# Changing a minibinder against a sigma D regulator

The starting design is a 71-residue helical minibinder that lays its first and third helices against a largely helical site on a sigma D regulator from Colwelliaceae. The target sequence may be one domain of that protein.

Target: MQIKTEIINHVLELNEQTINNWLLERHKVLIAYCDLAGLTPNEQNEGALPQNFYIKHFCQILMDYISAGHFDIFEKIISAYQYSAYDSTPYLHEIYPKILVSTDLALQFNDKYAETIIEEHLNAFDDNLSLLGKHLEQRFELEDSLLQSASIN

Starting design: QRSSAFNEEGLERLQARVDRFLESYVAVFGDDSLIAPSAEILAEGRREGSVTGAIRELVRLFEDAIAERLA

Structure prediction before any mutation:
């Protein structure tokens, strides 16, 4: 069963512009991630992180994307399911908990790298950035599935 | 005494998103019970300079509210 687009657009302000702005935020995350991964040292920059400014910039964009997903999109979709009395249990049970796992990983990445970085985290940066990238890719697929299931047909 | 401009700007954007959602939520459900706790979490985030702490607590707050509505 599908959430009526009219209810979402009118009452919860989940409209095409809100979704498009959110997807622009996703695009900013992808660009900043690729820039950060392309600056990751090879054999000539061992032990040095990309400049702290680039890491802090990525973390800021990442937090903006995470918060936009939760408070501009997911909470509105969930509320619209409950308003329409549509049975949201399958989608809430399967999709949203997996999105929450990626949220926690993103918050942990920000905790490690947005401010003071201890030596242990410096050594793990490439591995943690790669792990985050894999979870973001899975998150984007889950988010797309959630949007598709909320569409009217 | 503030921590950094990054954290302050991030918290301002977070608050704006939460405020917009809460206005719509009240309009849909007639339930303003999340307003005071959300403001408290955001105020604490500003005092600590922690955008991730605020996000973490807001997500938890809204998950609990969802669970109550589904029960």
């Amino acid at each position: 069963m599908q959430i009526k687009t009219e209810i979402i657009n009118h009452v919860l302000e989940l409209n095409e512009q809100t979704i498009n702005n959110w997807l622009l935020e996703r695009h900013k995350v992808l660009i900043a991630y690729c820039d950060l991964a392309g600056l990751t040292p090879n054999e000539q920059n061992e032990g040095a992180l990309p400049q702290n400014f680039y890491i802090k910039h990525f973390c800021q964009i990442l937090m903006d994307y995470i918060s936009a997903g939760h408070f501009d999109i997911f909470e509105k979709i969930i509320s619209a399911y409950q308003y329409s009395a549509y049975d949201s249990t399958p989608y809430l049970h399967e999709i949203y908990p997996k999105i929450l796992v990626s949220t926690d990983l993103a918050l942990q990445f920000n905790d490690k790298y947005a401010e003071t970085i201890i030596e242990e985290h410096l050594n793990a940066f490439d591995d943690n950035l790669s792990l985050l990238g894999k979870h973001l890719e899975q998150r984007f697929e889950l988010e797309d599935s959630l949007l598709q299931s909320a569409s009217i047909n | 005494q503030r921590s950094s401009a990054f954290n302050e700007e991030g918290l301002e954007r977070l608050q704006a998103r939460v405020d917009r959602f809460l206005e719509s939520y009240v309009a849909v459900f007639g339930d303003d019970s999340l307003i005071a706790p959300s403001a408290e979490i955001l105020a604490e985030g500003r005092r600590e300079g922690s955008v991730t702490g605020a996000i973490r607590e807001l997500v938890r707050l809204f998950e609990d509210a969802i669970a109550e509505r589904l029960a």

The binder's Leu14, Val18, Leu58 and Phe62 gather around the target's Phe71. Arginines on its first helix pair with target Glu25, Asp64 and Asp72, while its third helix runs from target Leu107 and Asp111 to Ile78 and Gln82.

All structures and binding effects here come from computation, not measurement. Each mutant changes the binder and is compared with the running best, initially the starting design.

## Tryptophan in place of Ile55

Ile55, on the third helix, rests against target Leu107. Is a tryptophan mutant predicted to bind worse than the running best?

Yes, worse. The ring reaches target Met63, Ile66, Ser67, His70, Thr103 and Leu107 and hydrogen-bonds to Ser67, but binder Leu70 leaves target Gln82. The extra bulk may disturb how the whole helix sits. Isoleucine stays.

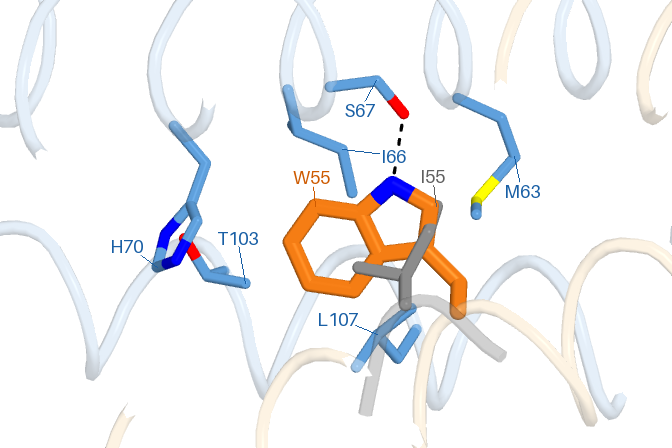
Tryptophan in place of Ile55 near target Met63, Ser67, His70 and Leu107, with the old side chain gray, the new one orange and target residues blue. These views use one predicted model apiece and draw its polar contacts as dashes; some don't hold up in repeat predictions, and the text doesn't count them.

## Lysine in place of Leu58

Leu58, also on the third helix, presses against target Phe71. Might lysine here make a weaker binder in the model?

Yes, far weaker, and no reliable bound arrangement emerges. A charge probably suits this hydrophobic cluster poorly, and the change is dropped.

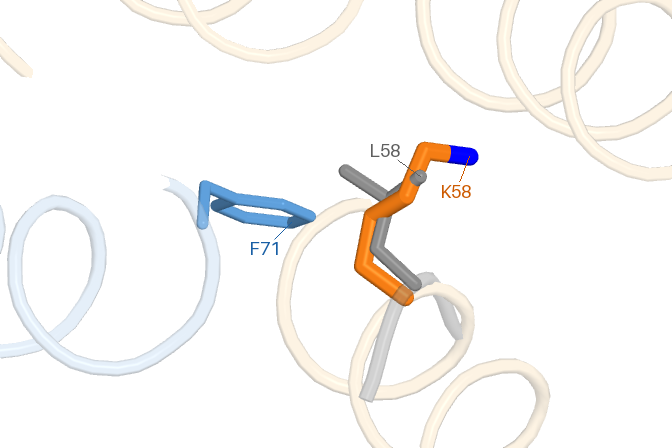
Lysine in place of Leu58, with target Phe71.

## Aspartate in place of Glu63

Glu63, further along that helix, only grazes target Tyr96 and Leu100. What is the predicted verdict on aspartate: a help, a hindrance or neither?

A help. Asp63 lies against target Tyr96 and hydrogen-bonds to it, despite the like charge of target Glu75 nearby. Binder Val59 also gains target Phe71, while binder Phe6 loses target Lys56. The shorter side chain plausibly places its carboxylate better for the tyrosine. This mutant becomes the running best.

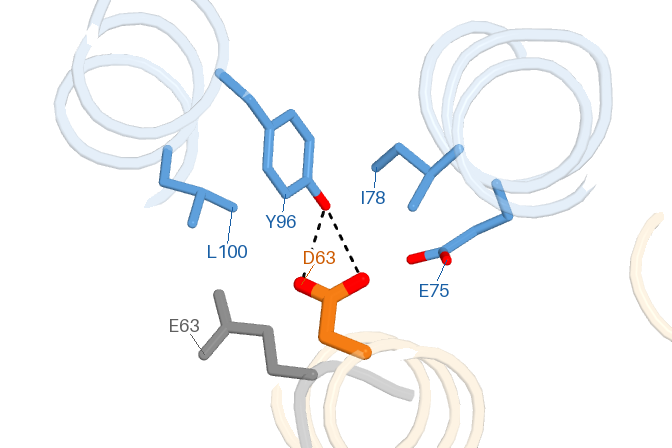
Aspartate in place of Glu63, with target Glu75, Ile78, Tyr96 and Leu100.

## Alanine in place of Phe21

Phe21, on the first helix, covers target Glu75 and Lys76. Does alanine leave predicted binding intact?

Yes, essentially untouched. Ala21 meets target Phe71 instead. Binder Arg17 gains a salt bridge to target Asp64, while binder Asp63 loses both its bond to target Tyr96 and its closeness to Glu75. The ring appears dispensable, perhaps because these adjustments balance out, but with no gain Phe21 stays.

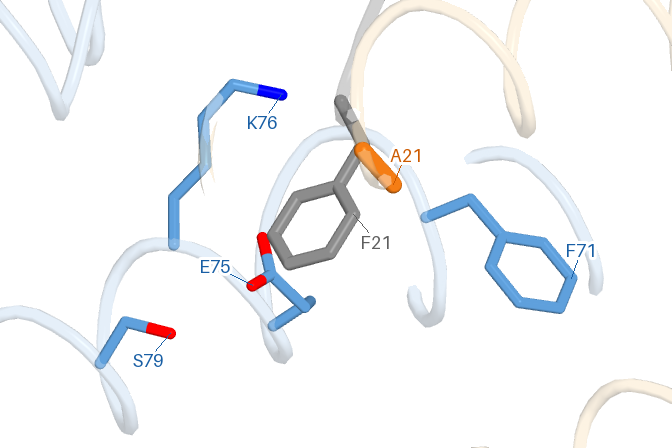
Alanine in place of Phe21, with target Phe71, Glu75, Lys76 and Ser79.

## Lysines in place of Glu9 and Arg13

On the first helix, Glu9 has no lasting target contact and Arg13 forms a salt bridge with target Asp64. True or false: lysine at both positions strengthens predicted binding.

False; it gets weaker. Lys13 keeps the salt bridge, Lys9 brushes target Gln60, and binder Ser3 and Phe6 gain target Glu115 and Lys56, respectively. These contacts do not explain the decline, and neither change can be singled out. Both are dropped.

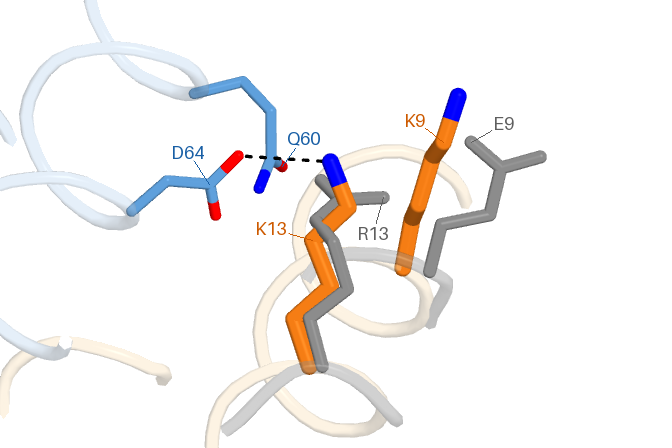
Lysines in place of Glu9 and Arg13, with target Gln60 and Asp64.

## Histidine in place of Asp63

Asp63 hydrogen-bonds to target Tyr96 and sits near target Glu75. Is a histidine mutant expected to bind worse than the running best?

Yes, worse. Histidine removes the like-charge pairing and still touches Tyr96, but the hydrogen bond is gone, and binder Val28 loses target Tyr83. Since aspartate outperforms both glutamate and histidine, a short hydrogen-bond acceptor seems to fit best. Asp63 stays.

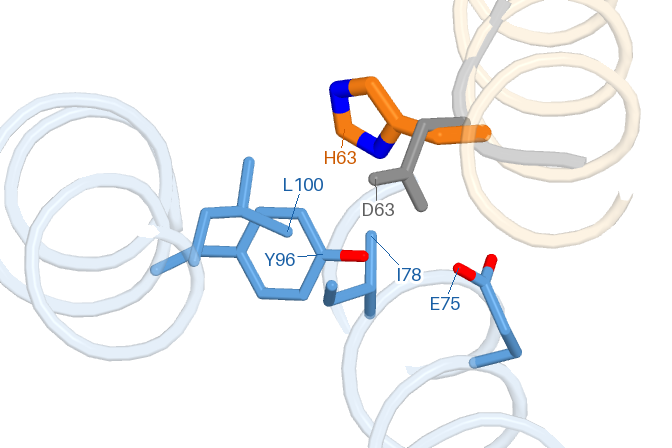
Histidine in place of Asp63, with target Glu75, Ile78, Tyr96 and Leu100.

## Methionine in place of Tyr25, arginine in place of Leu58

Tyr25, on the first helix, skims target Ser79, and Leu58 lies against target Phe71. Would methionine and arginine, respectively, make a weaker binder in the model?

Yes, much weaker, with no dependable placement on the target. The earlier lysine result makes the charge at position 58 a suspect, though Met25 may contribute. Neither is kept.

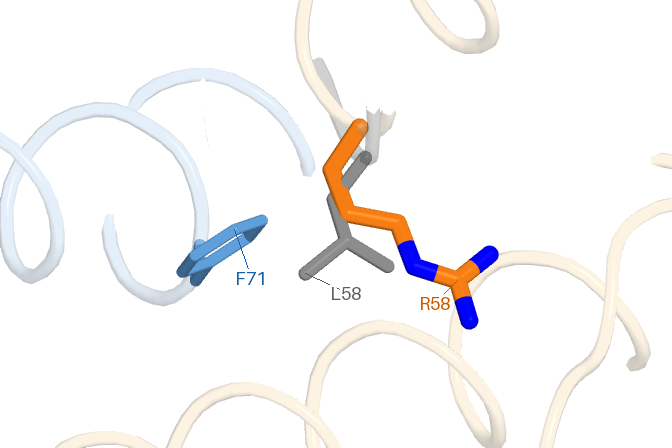
Arginine in place of Leu58, with target Phe71.

## Alanine in place of Asn7

Asn7, in the loop before the first helix, hydrogen-bonds to target Glu115. Is alanine a predicted help, a hindrance or neither?

Neither, really. Ala7 loses the bond and hardly reaches Glu115. A hydrogen bond between loops may be worth little when water can replace it. The running best keeps Asn7.

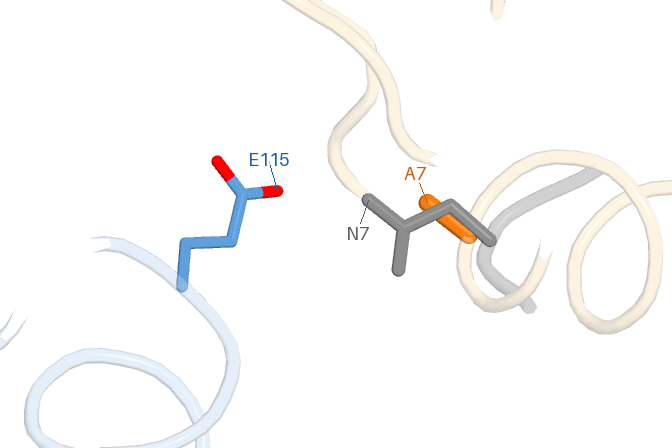
Alanine in place of Asn7, with target Glu115.

## Lysine in place of Leu58, alongside Asp63

Leu58 still contacts target Phe71 in the running best, which now carries Asp63. Does lysine at position 58 leave computed binding intact in this setting?

No, it impairs it severely. Lys58 does touch Phe71, but binder Arg17 loses its packing against target Asp72 and binder Val51 loses target Met63. Lysine's carbon chain can meet the ring, yet its charged tip is probably costly to shield from water. Leucine stays.

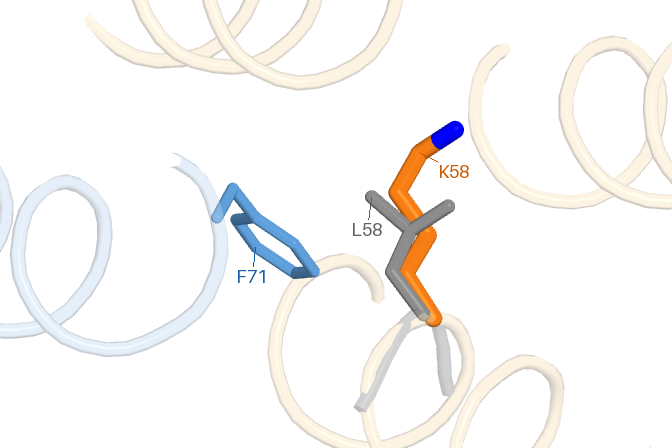
Lysine in place of Leu58, with target Phe71.

## Methionines in place of Arg17 and Tyr25

Arg17, on the first helix, forms salt bridges with target Glu25 and Asp72 and lies against target Ser67 and Ala68. Binder Tyr25 just reaches target Ser79. True or false: methionine at both positions strengthens predicted binding.

False; it gets far weaker, and the model cannot place the binder with confidence. Methionine cannot form arginine's salt bridges, which is a likely cause, but Met25 is never tested alone. Both changes are dropped.

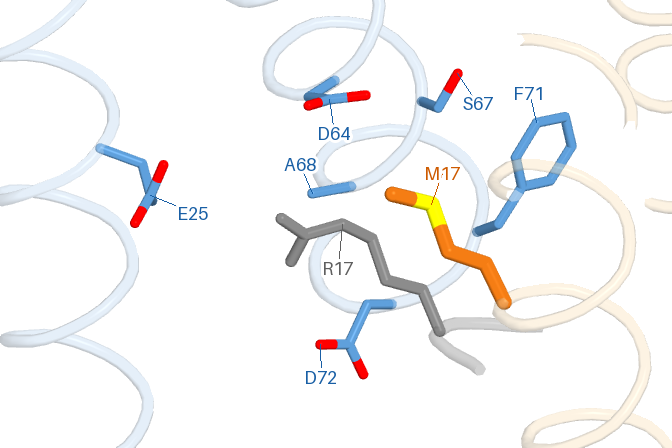
Methionine in place of Arg17, with target Glu25, Ser67, Ala68 and Asp72.

## Aspartate in place of Arg17

Arg17 offers a positive charge to target Glu25 and Asp72. Is an aspartate mutant predicted to bind worse than the running best?

Yes, far worse. The binder shifts, leaving Asp17 against target Phe71 without the salt bridges, and contacts with target Leu12, Met63 and Ser79 are lost. A short, negative side chain presumably cannot serve this acidic patch and may be repelled by it. Arginine stays.

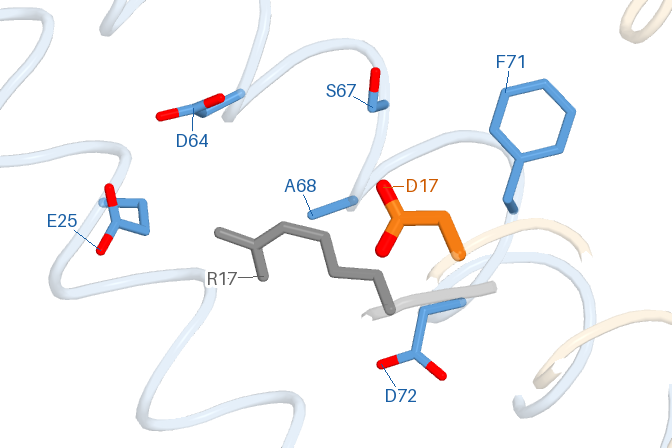
Aspartate in place of Arg17, with target Glu25, Asp64, Phe71 and Asp72.

## Phenylalanine in place of Arg17

Besides pairing with acids, Arg17 lies along target Ser67 and Ala68. Might phenylalanine here make a weaker binder in the model?

Yes, weaker by a wide margin. Phe17 keeps those neighbors and adds target Phe71, but the salt bridges vanish and the binder moves, taking its Val28 away from target Leu12 and Tyr83. With methionine and aspartate, this suggests that the position needs positive charge as well as reach. Arg17 is retained.

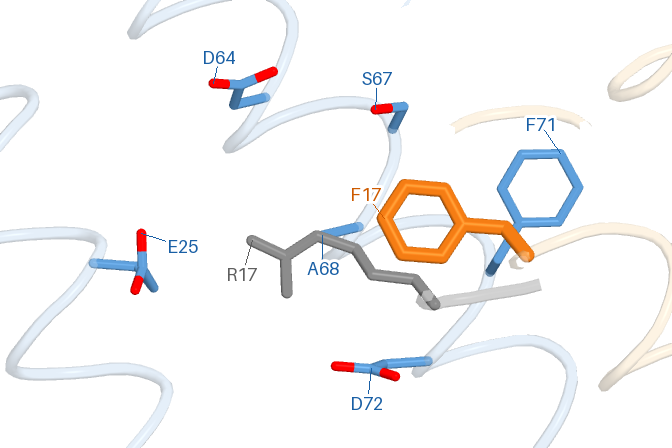
Phenylalanine in place of Arg17, with target Ser67, Ala68, Phe71 and Asp72.

## Aspartate in place of Glu9

Glu9 makes no persistent contact with the target. What is the computed verdict on aspartate: help, hindrance or neither?

Neither. Asp9 also stays clear of the target, although binder Phe6 regains target Lys56. Keeping the same charge away from the interface probably alters little. Glu9 stays.

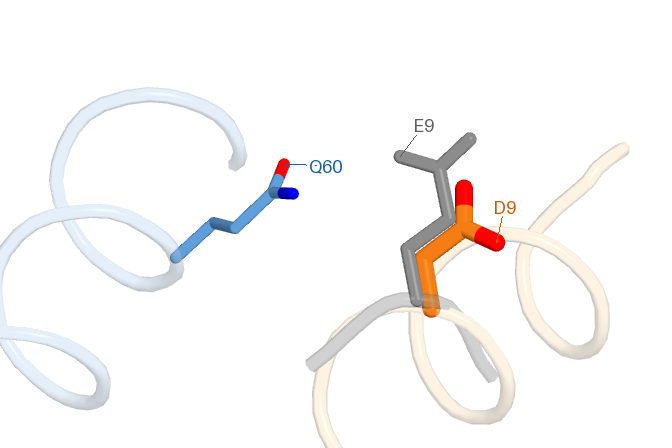
Aspartate in place of Glu9, with target Gln60.

## Asparagine in place of Val59

Val59, on the third helix, nestles against target His70 and Phe71. Does asparagine leave predicted binding intact?

No, it impairs it greatly. Asn59 leaves both rings and only grazes target Thr103 and Leu107. The binder shifts, gaining hydrogen bonds to target His70 and Asn110 but losing target Leu12, Met63 and Ser79. A polar amide seems a poor substitute for hydrophobic packing here, and valine stays.

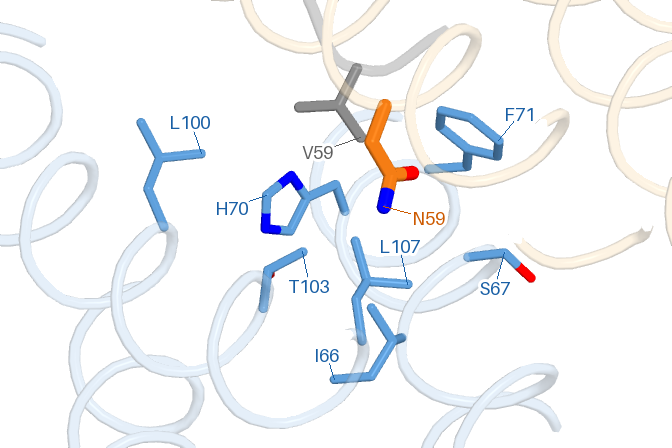
Asparagine in place of Val59, with target His70, Phe71, Thr103 and Leu107.

## Alanine in place of Thr52

Thr52, early in the third helix, touches target Met63, Leu107, Asn110 and Asp111 and hydrogen-bonds to Asp111. True or false: alanine strengthens predicted binding.

True, it improves. Ala52 retains only Leu107 and Asn110, so the contacts do not explain the gain. Alanine favors helices more than threonine does and has no hydroxyl to strip of water, either of which might help. This mutant becomes the running best, carrying Ala52 and Asp63.

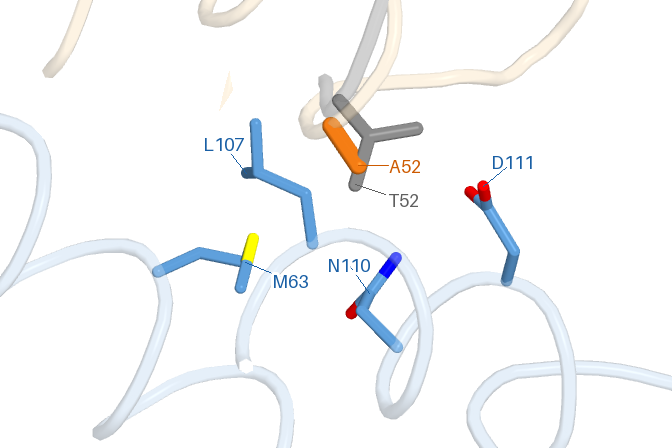
Alanine in place of Thr52, with target Met63, Leu107, Asn110 and Asp111.

## Glutamine in place of Leu58

Leu58 remains against target Phe71. Is a mutant with glutamine, polar but uncharged, expected to bind worse than the running best?

Yes, far worse. Gln58 touches Phe71 and hydrogen-bonds to target Glu75, but the binder shifts, and its Arg17 and Phe29 lose a bond to target Ser67 and contact with target Tyr83, respectively. Taken with lysine and arginine, this points to polarity in general as the problem. Leucine stays.

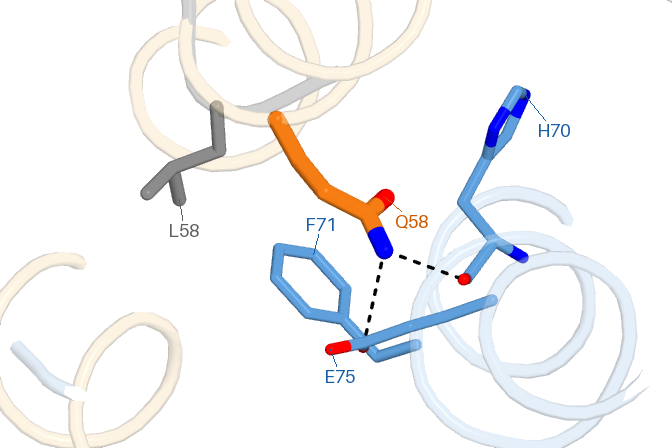
Glutamine in place of Leu58, with target His70, Phe71 and Glu75.

## Valine in place of Leu14, arginine in place of Ile66

Leu14, on the first helix, touches target Phe71, and Ile66, on the third, touches target Ile78. Would valine and arginine, respectively, make a weaker binder in the model?

Not weaker; stronger, in fact. Val14 keeps Phe71, while Arg66 keeps Ile78 and adds a salt bridge to target Glu75. Binder Arg69 gains a hydrogen bond to target Gln82, though packing of Ala52 against target Leu107 and of Asp63 against target Tyr96 is lost. The salt bridge is a plausible contributor, but the changes come together and neither can claim the credit. Both enter the running best.

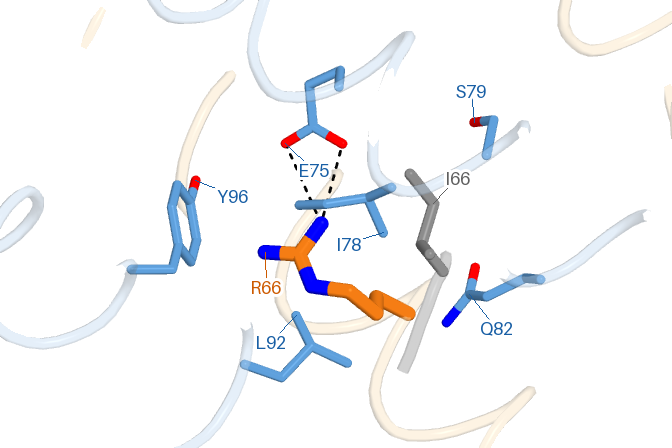
Arginine in place of Ile66, with target Glu75, Ile78 and Gln82.

## Alanine in place of Phe21, isoleucine in place of Arg66

Phe21 lies over target Glu75 and Lys76, while Arg66 pairs with that same glutamate and touches target Ile78. Are alanine and isoleucine together a predicted help, a hindrance or neither?

Neither, really. Ala21 meets target Phe71, and Ile66 keeps Ile78 without the salt bridge. Binder Val14 loses Phe71, while binder Asp63 and Leu70 gain packing against target Tyr96 and Gln82, respectively. The salt bridge thus looks nonessential, although the two changes could offset each other. The running best is unchanged.

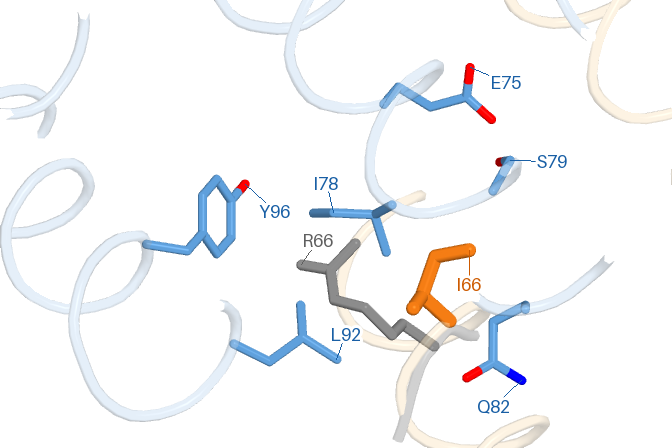
Isoleucine in place of Arg66, with target Glu75, Ile78 and Gln82.

## What this target wants from a binder

The best design overall carries valine in place of Leu14, alanine in place of Thr52, aspartate in place of Glu63 and arginine in place of Ile66. It is predicted to bind far better than the starting design, with a confidently modelled interface.

Final design: QRSSAFNEEGLERVQARVDRFLESYVAVFGDDSLIAPSAEILAEGRREGSVAGAIRELVRLFDDARAERLA

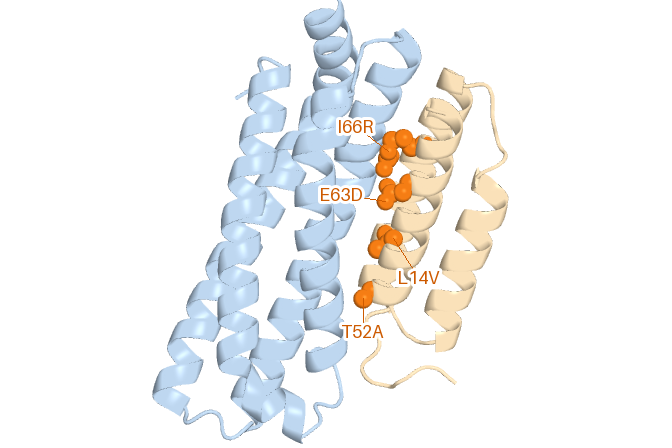
The final complex, with the target pale blue, the binder pale orange and the side chains that differ from the start as orange spheres.

The predictions favor a hydrophobic cluster around target Phe71, built from binder positions 14, 18, 58, 59 and 62, with Leu58 and Val59 especially worth keeping. Beside it, they favor arginine at binder position 17, facing the acidic patch around target Asp72. Binder Arg13, Arg20 and Arg56 add salt bridges to target Asp64, Asp72 and Asp111, though none is tested alone.

Along the third helix, the predictions prefer alanine at 52, isoleucine over tryptophan at 55, and aspartate at 63 to meet target Tyr96. Val14 and Arg66 are favored as a pair. Binder positions 7, 9 and 21 tolerate the single changes tried.

The predictions argue most strongly against polar side chains at 58 or 59 and against giving up the positive charge at 17. New contacts or hydrogen bonds do not make up for those changes in any mutant here.